# Editing a nanobody against a DUF2442 protein

The target is a DUF2442 domain-containing protein from a Chlorobiales bacterium.

Target sequence: MNTSANREPLAKMVSFGEHTFNVELEDGRILCVPYSWYPRLIGASKAQLENYRLIAGGEGISWEALDEDISIDGLIQGKADGTNFARKFWQAHPEHRPNFVRDSAA

Starting nanobody, numbered sequentially along the chain: QVQLVETGGGLVQAGGSLRLSCATSGFTSSLYLAGWYRQAPGKERELVASIFGDKLLNYADSVKGRFTISRDNAKNTISLEMNSLKPDDTAVYYCNIISVTRGGEDNWGQGTQVTVSS

Predicted structure:
């Protein structure tokens, strides 16, 4: 159950499935997130994915080798990757483009 | 600094084959998005084939089953094997790379001409 707005959700641990990763929060919620939202993770090996660390006491997840940082607040708000790499990736691999990302006008 | 040099273009009869190569030089991450694009006169540049990591591939519908993209990290090359060529495949073909690193550069080669005669 969600607590009041005075308590920020913190990540406790991350696990990896075939198409999604799961973020277990300290408050008992589990966020199931498609890799397609963060394309850098799609190209990573299982070992690279497992080599993550929690930062800022669990406010974020960092994969230093992949140059990927994800905030828990951003995940809860539904924020996907906003970088030029992600834009180019989704153009080249549209089967992995989230529905909320529009096609480039070119 | 990264440089991309395409080779293997030329004139070929319809039904023929060509193999394009993109030689990379400079220091490159092992995780990058690589692709072949083409631009015919009077048309926009279009994606032909793309590879990310060692397992994620995509092809334009017009080339599926005829073209194969591959990557050889030992030789620092990205290749496009083109079979059953058609006059509509005539274009300048460009190699493109973008690394996963933050602020990664979108790198293009100079292009190589492929001309398919009927």
């Amino acid at each position: 159950m969600n607590t009041s707005a005075n308590r920020e959700p913190l990540a406790k641990m991350v696990s990896f499935g075939e198409h999604t990763f799961n973020v277990e929060l300290e408050d008992g919620r589990i966020l199931c997130v498609p890799y397609s939202w963060y394309p850098r993770l799609i190209g990573a090996s299982k070992a690279q994915l497992e080599n993550y660390r929690l930062i800022a006491g669990g406010e974020g997840i960092s994969w230093e080798a992949l140059d990927e940082d994800i905030s828990i607040d951003g995940l809860i708000q539904g924020k996907a990757d906003g970088t030029n790499f992600a834009r180019k990736f989704w153009q080249a691999h549209p089967e992995h483009r989230p529905n909320f990302v529009r096609d480039s006008a070119a | 600094q990264v440089q991309l040099v395409e080779t293997g273009g030329g004139l070929v009869q319809a039904g023929g084959s060509l193999r394009l190569s993109c030689a990379t030089s400079g220091f490159t991450s092992s995780l990058y998005l690589a692709g072949w694009y083409r631009q015919a006169p009077g048309k926009e540049r279009e994606l032909v084939a793309s590879i990310f990591g060692d397992k994620l591939l995509n092809y334009a519908d017009s080339v599926k089953g005829r073209f194969t993209i591959s990557r050889d990290n030992a030789k620092n090359t990205i290749s496009l094997e083109m079979n059953s060529l058609k006059p509509d495949d005539t274009a300048v073909y460009y190699c493109n790379i973008i690394s996963v690193t933050r602020g990664g550069e979108d790198n293009w080669g100079q292009g190589t001409q492929v001309t398919v005669s009927s």

All structures and outcomes here are computed predictions, and none has been checked by experiment.

Mutant 1. Asn58His changes a CDR2 residue that hydrogen bonds to the backbone of target Ala92. The modelled interface improves, and this mutant becomes the parent for further edits. His58 trades the bond for contact with target His93, which binder Leu33 and Leu47 now reach too. The gain may come from enclosing that imidazole ring more fully.

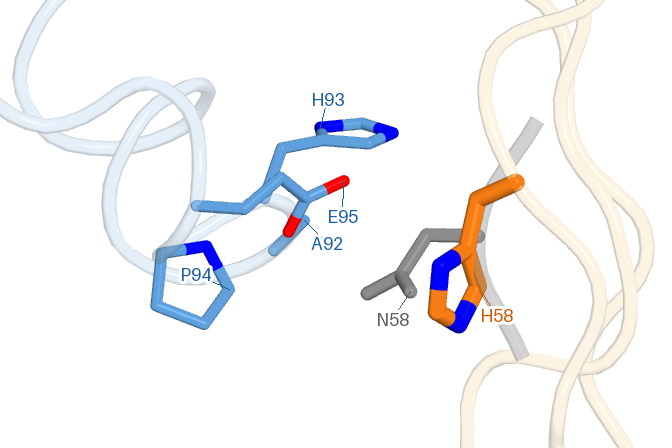
Asn58His near target Ala92 and His93, with the old side chain gray, the new one orange and target residues blue. The close-ups each come from a single predicted structure, whose polar contacts are dashed; some don't hold up in repeat predictions, and the text doesn't count them.

Mutant 2. Leu33His/Asp106Arg replaces a CDR1 leucine lying against target Phe85 and His93, and a CDR3 aspartate salt-bridged to target Lys88. It ranks far lower and is discarded. The nanobody cannot be placed reliably, so new contacts are unknown. Either a polar ring in a hydrophobic patch or a positive charge facing Lys88 could be responsible.

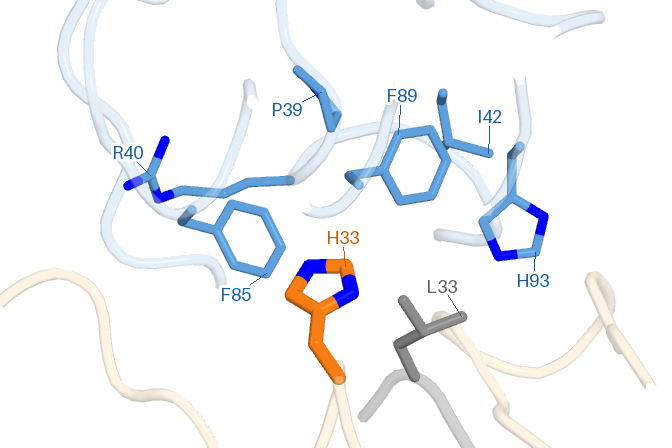
Leu33His with target Phe85, Phe89 and His93.

Mutant 3. Gly53Thr/His58Thr/Gly103Leu alters the binder's contact with target His93 and two glycines: CDR2 Gly53 grazes target Gly43, and CDR3 Gly103 grazes target Asn84, Phe85 and Lys88. The modelled interface deteriorates sharply, and the parent stays. In a shifted pose, Thr53 meets Gly43, Thr58 only brushes Ala92 and His93, and Leu103 finds no lasting partner. Binder Leu33 and Leu47 also leave His93, so its looser enclosure may contribute.

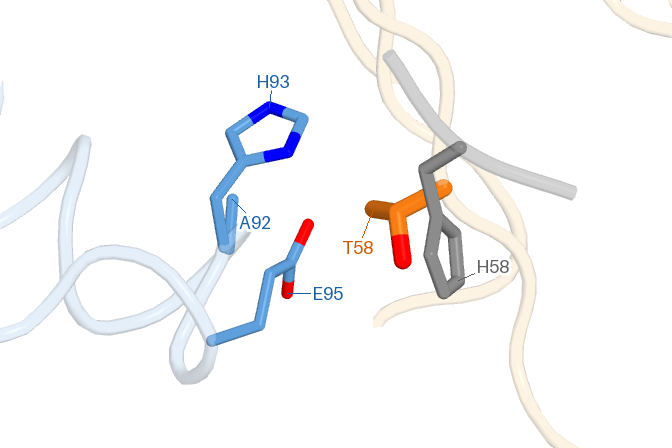
His58Thr with target Ala92, His93 and Glu95.

Mutant 4. Ile98Leu/Arg102Lys edits CDR3. Ile98 rests on target Phe85, while Arg102 contacts target Asp67, Thr83, Asn84 and Phe85 but sits near the like charge of target Arg40. Binding is predicted to be tighter, and both edits are kept. Leu98 reaches target Lys88 as well as Phe85. Lys102 preserves the arginine's contacts, avoids the close approach to Arg40 and forms a salt bridge with target Asp69. Better charge placement is a plausible cause, though neither edit is tested alone.

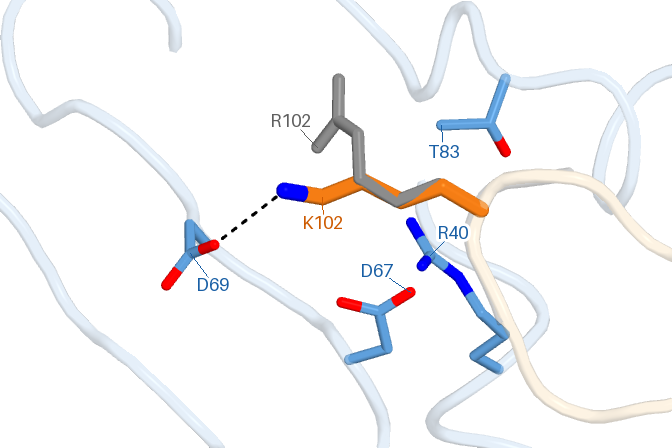
Arg102Lys with target Arg40, Asp67, Asp69 and Thr83.

Mutant 5. Ser50Leu removes a CDR2 hydroxyl that hydrogen bonds to target His93. The edit is computed to be strongly unfavorable and is dropped. No dependable binding arrangement emerges. Leucine cannot make the serine's bond and is probably too bulky for the space beside the histidine.

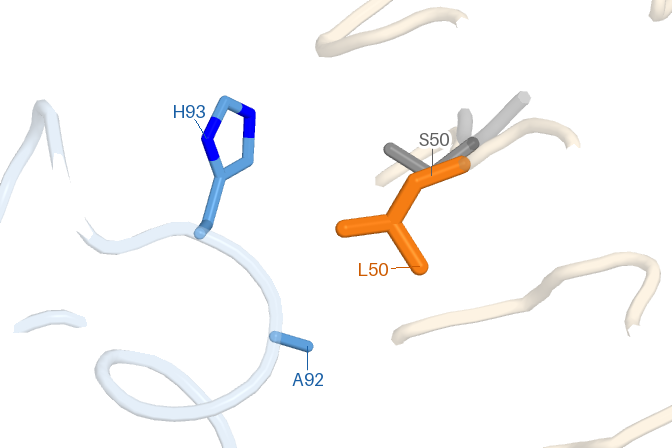
Ser50Leu with target Ala92 and His93.

Mutant 6. Ser50Tyr/Leu98His/Ser99Met changes the same partner of target His93, along with the CDR3 leucine against target Phe85 and Lys88 and a serine that skims Phe85. This mutant ranks far below the parent and is set aside. Again the complex has no trustworthy geometry. Crowding at position 50 would fit the previous result, but the CDR3 edits may also contribute.

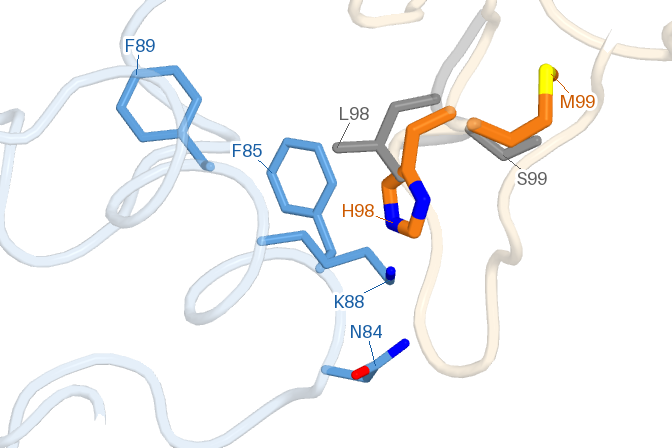
Leu98His and Ser99Met with target Asn84, Phe85, Lys88 and Phe89.

Mutant 7. Ser99Ala strips the hydroxyl from a CDR3 residue in marginal contact with target Phe85. The ranking is essentially unchanged, so the parent is retained. Ala99 is just as peripheral, and binder Leu31 loses contact with target Leu66 at no evident cost. The hydroxyl appears to add little.

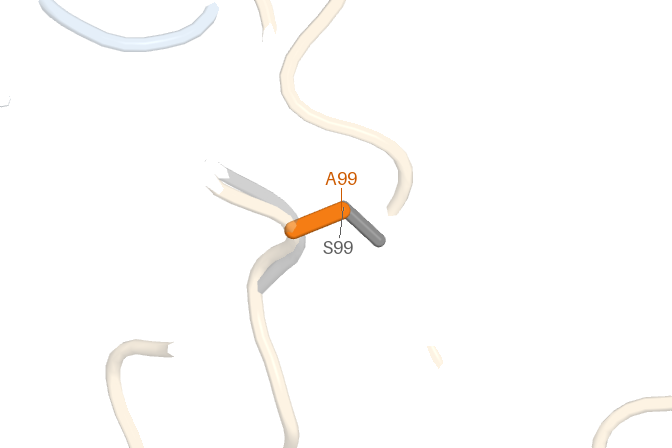
Ser99Ala, with no target residue near enough to draw.

Mutant 8. Leu31Phe/Ser99Pro/Gly103Asp changes a CDR1 leucine touching target Gly43 and Leu66, plus two CDR3 residues on the fringe of target Asn84, Phe85 and Lys88. The mutant ranks higher and becomes the parent. Phe31 adds contact with target Ala44, and Asp103 makes a hydrogen bond to Asn84 involving backbone. Pro99 remains peripheral. Binder Val100 gains a backbone bond to target Arg40, while Lys102 loses one to target Asp67. Broader nonpolar coverage, the new bonds or a stiffer loop could each help.

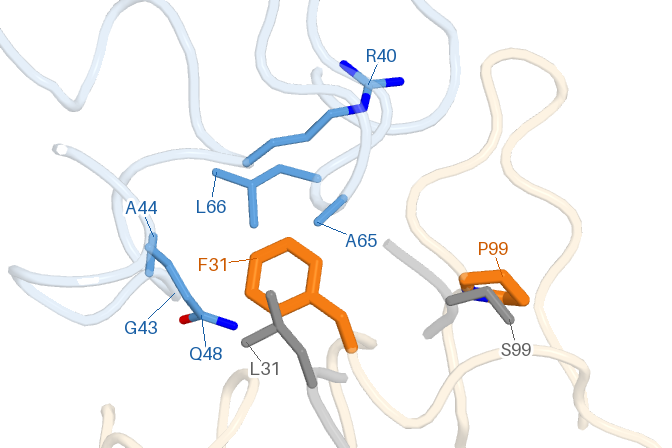
Leu31Phe and Ser99Pro with target Gly43, Ala44 and Leu66.

Mutant 9. Leu33Phe/Leu98Phe/Asp103Asn enlarges the binder's leucines against target Phe89 and His93 and against target Phe85 and Lys88, and neutralizes the partner of target Asn84. Predicted binding is much weaker, and the edits are rejected. Phe33 adds Phe85 and Ala92 to its contacts and Phe98 adds Asn84, but Asn103 disengages. Binder Lys102 also leaves target Thr83 and Asn84. The rings may push CDR3 out of position, or the aspartate itself may matter.

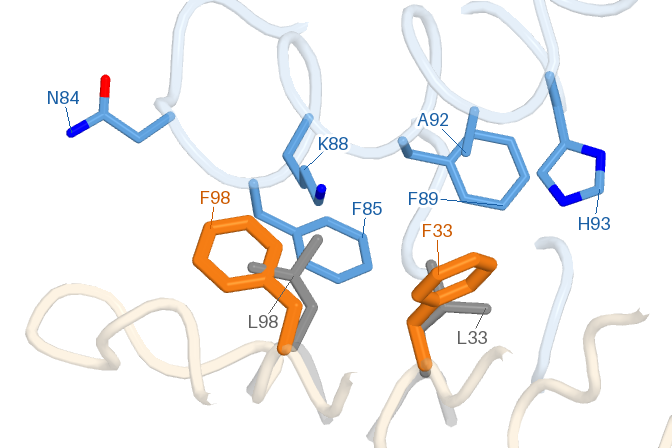
Leu33Phe and Leu98Phe with target Phe85, Lys88, Phe89 and His93.

Mutant 10. His58Asn/Asp103Gly restores two starting residues, replacing binder side chains at target His93 and Asn84. The modelled interface deteriorates greatly, leaving the parent in place. Asn58 recovers its bond to the backbone of target Ala92, but binder Leu33 and Leu47 lose His93, and Gly103 holds no stable contact. This mirrors mutant 1 and supports histidine at 58, although the loss of Asp103 may share the blame.

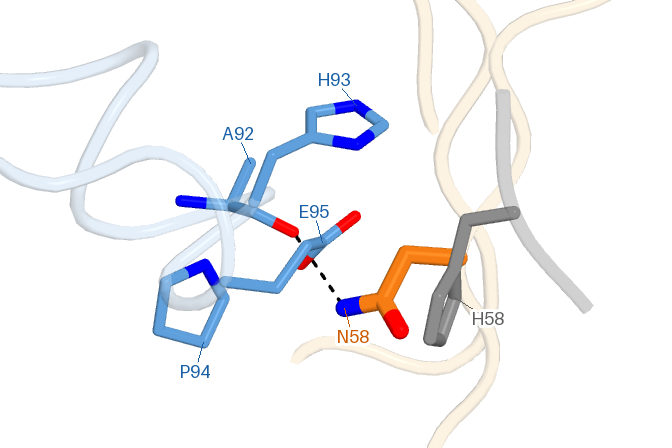
His58Asn with target Ala92, His93 and Pro94.

Mutant 11. Lys55Gly/Lys102Arg changes two binder lysines. In CDR2, Lys55 lies against target Gly43 and hydrogen bonds to the backbone of target Ile42 and Ala44, while Lys102 contacts target Thr83 and Asn84. The pair is computed to be highly unfavorable and is not kept. Gly55 loses its hold on the target, and Arg102 exchanges the lysine's contacts for a backbone bond to target Asp67. Lys55 probably secures the end of a target helix, where exposed carbonyls suit a positive amine, but its share of the loss is unresolved.

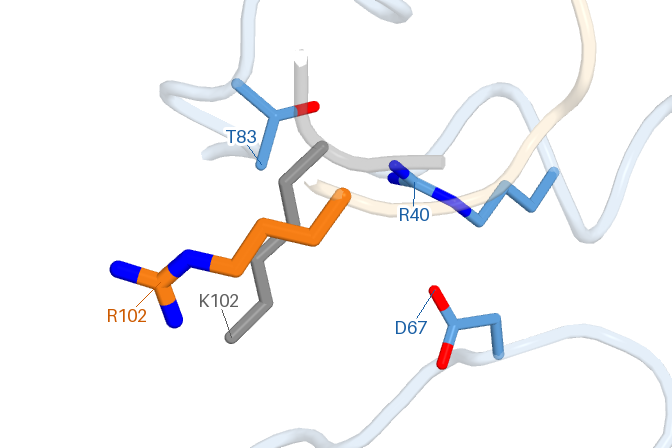
Lys102Arg with target Arg40, Asp67 and Thr83.

Mutant 12. Leu98Gln puts a polar side chain where CDR3 meets target Phe85 and Lys88. Predicted binding stays about level, and the parent keeps its leucine. Gln98 retains Phe85 but loses Lys88, while binder Phe52 picks up target Ile42. The position evidently need not be strictly hydrophobic, perhaps because glutamine's methylenes can still lie against the ring.

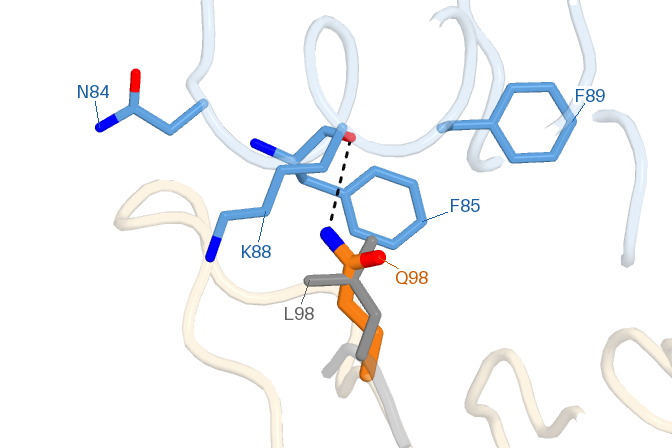
Leu98Gln with target Phe85 and Lys88.

Mutant 13. Phe31Pro/Gly104Asp replaces the CDR1 ring covering target Gly43, Ala44 and Leu66, and a CDR3 glycine whose backbone bonds to target Lys88. The mutant ranks lower and is passed over. Pro31 reaches only Leu66. Asp104 keeps the backbone bond, touches target Asn84 and forms a salt bridge with target Arg40, but binder Lys102 leaves target Thr83 and Asn84. The new charge pair seemingly cannot offset these losses.

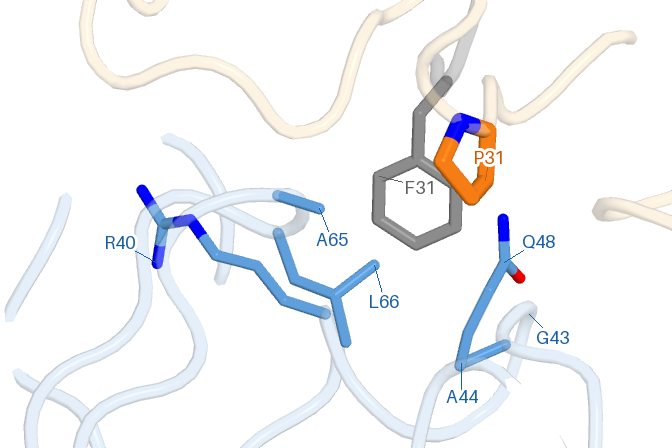
Phe31Pro with target Gly43, Ala44 and Leu66.

Mutant 14. Phe31Leu/Leu57Thr shrinks that same ring and a CDR2 leucine resting on target Phe89 and His93. The nanobody is predicted to bind far more weakly, so neither edit is adopted. The pose moves, leaving Leu31 with only target Gly43 and Thr57 scarcely reaching His93. Binder Leu33 and Leu47 lose His93 too. Reduced nonpolar coverage at two separate patches likely lets the binder slip.

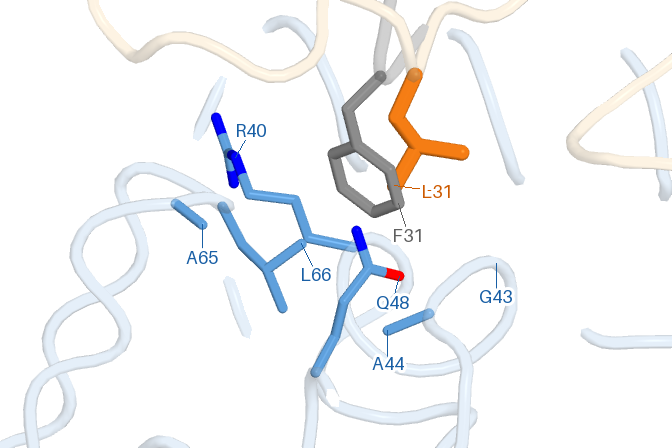
Phe31Leu with target Gly43, Ala44 and Leu66.

Mutant 15. Leu33Tyr/Phe52Trp enlarges two central binder residues: Leu33, against target Phe89 and His93, and CDR2 Phe52, among target Arg40, Gly43, Phe85 and Phe89. The modelled interface deteriorates substantially, and the parent stands. Both rings keep the old contacts and add hydrogen bonds, Tyr33 to His93 and Trp52 to the backbone of target Pro39. However, binder Leu47 loses His93, and Lys55 loses target Ile42 and Gly43. The extra bulk may displace neighbors, though the contacts alone do not explain so large a drop.

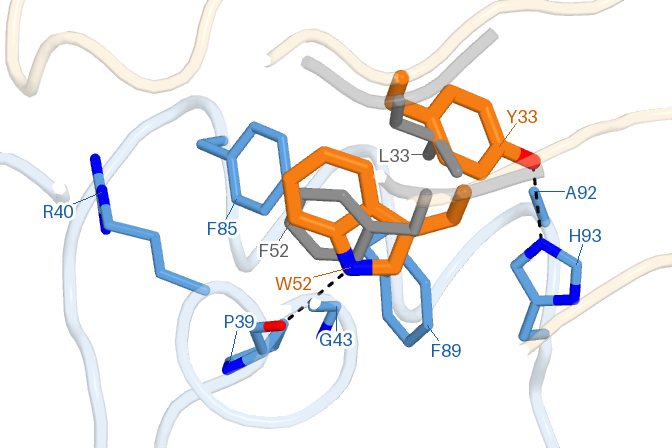
Leu33Tyr and Phe52Trp with target Pro39, Phe85, Phe89 and His93.

Mutant 16. Leu33Phe/Leu98Pro/Val100Ile changes the binder's leucines at target Phe89 and His93 and at target Phe85 and Lys88, plus a CDR3 valine that touches Phe85 and bonds through its backbone to target Arg40. It ranks far lower and is abandoned. The predicted placement is too uncertain to show contacts. Proline could distort the base of CDR3, and the two larger side chains could crowd the interface.

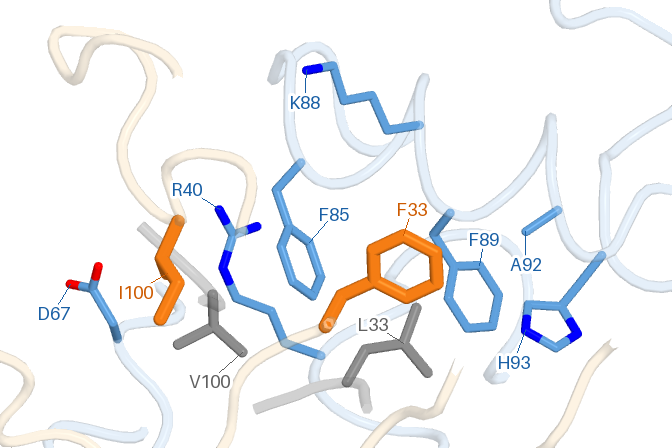
Leu33Phe and Val100Ile with target Arg40, Phe85, Phe89 and His93.

The best design is mutant 8, carrying Leu31Phe/Asn58His/Ile98Leu/Ser99Pro/Arg102Lys/Gly103Asp. It ranks far above the starting nanobody, and its interface is predicted with confidence.

Final sequence: QVQLVETGGGLVQAGGSLRLSCATSGFTSSFYLAGWYRQAPGKERELVASIFGDKLLHYADSVKGRFTISRDNAKNTISLEMNSLKPDDTAVYYCNILPVTKDGEDNWGQGTQVTVSS

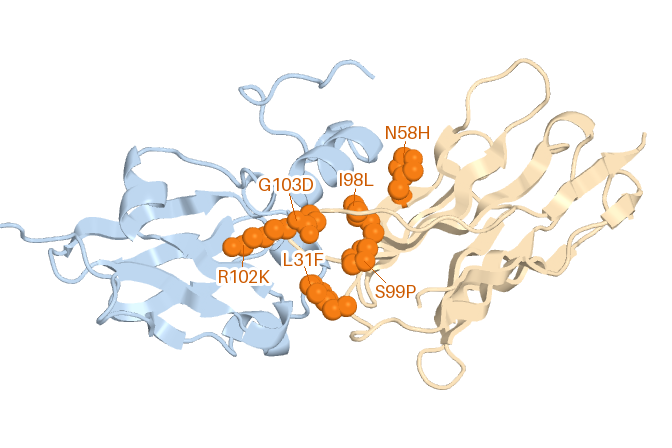
The final complex, with the target pale blue, the binder pale orange and side chains that differ from the start as orange spheres.

The predictions favor a binder that closely surrounds target His93 and covers Phe85 and Phe89. Single edits give the clearest evidence, supporting histidine over asparagine at binder position 58 and a small hydrogen-bonding serine over leucine at 50. Binder Leu33, Leu47, Phe52 and Leu57 complete this nonpolar core. At the patch around target Gly43, Ala44 and Leu66, combined edits point to a broad ring at binder 31 and a lysine at 55 that reaches the target backbone.

In CDR3, the favored design uses Val100 against target Arg40 and Phe85, Lys102 and Asp103 at target Asn84, and Gly104 and the acidic Asp106 at target Lys88. Position 98 accepts leucine or glutamine, and 99 tolerates serine, alanine or proline.

The predictions argue against bulk at 50, rings at 33, smaller residues at 31 and a positive charge facing target Lys88, although all but the first are seen only alongside other edits. They also discourage adding a hydrogen bond or salt bridge at the expense of existing contacts.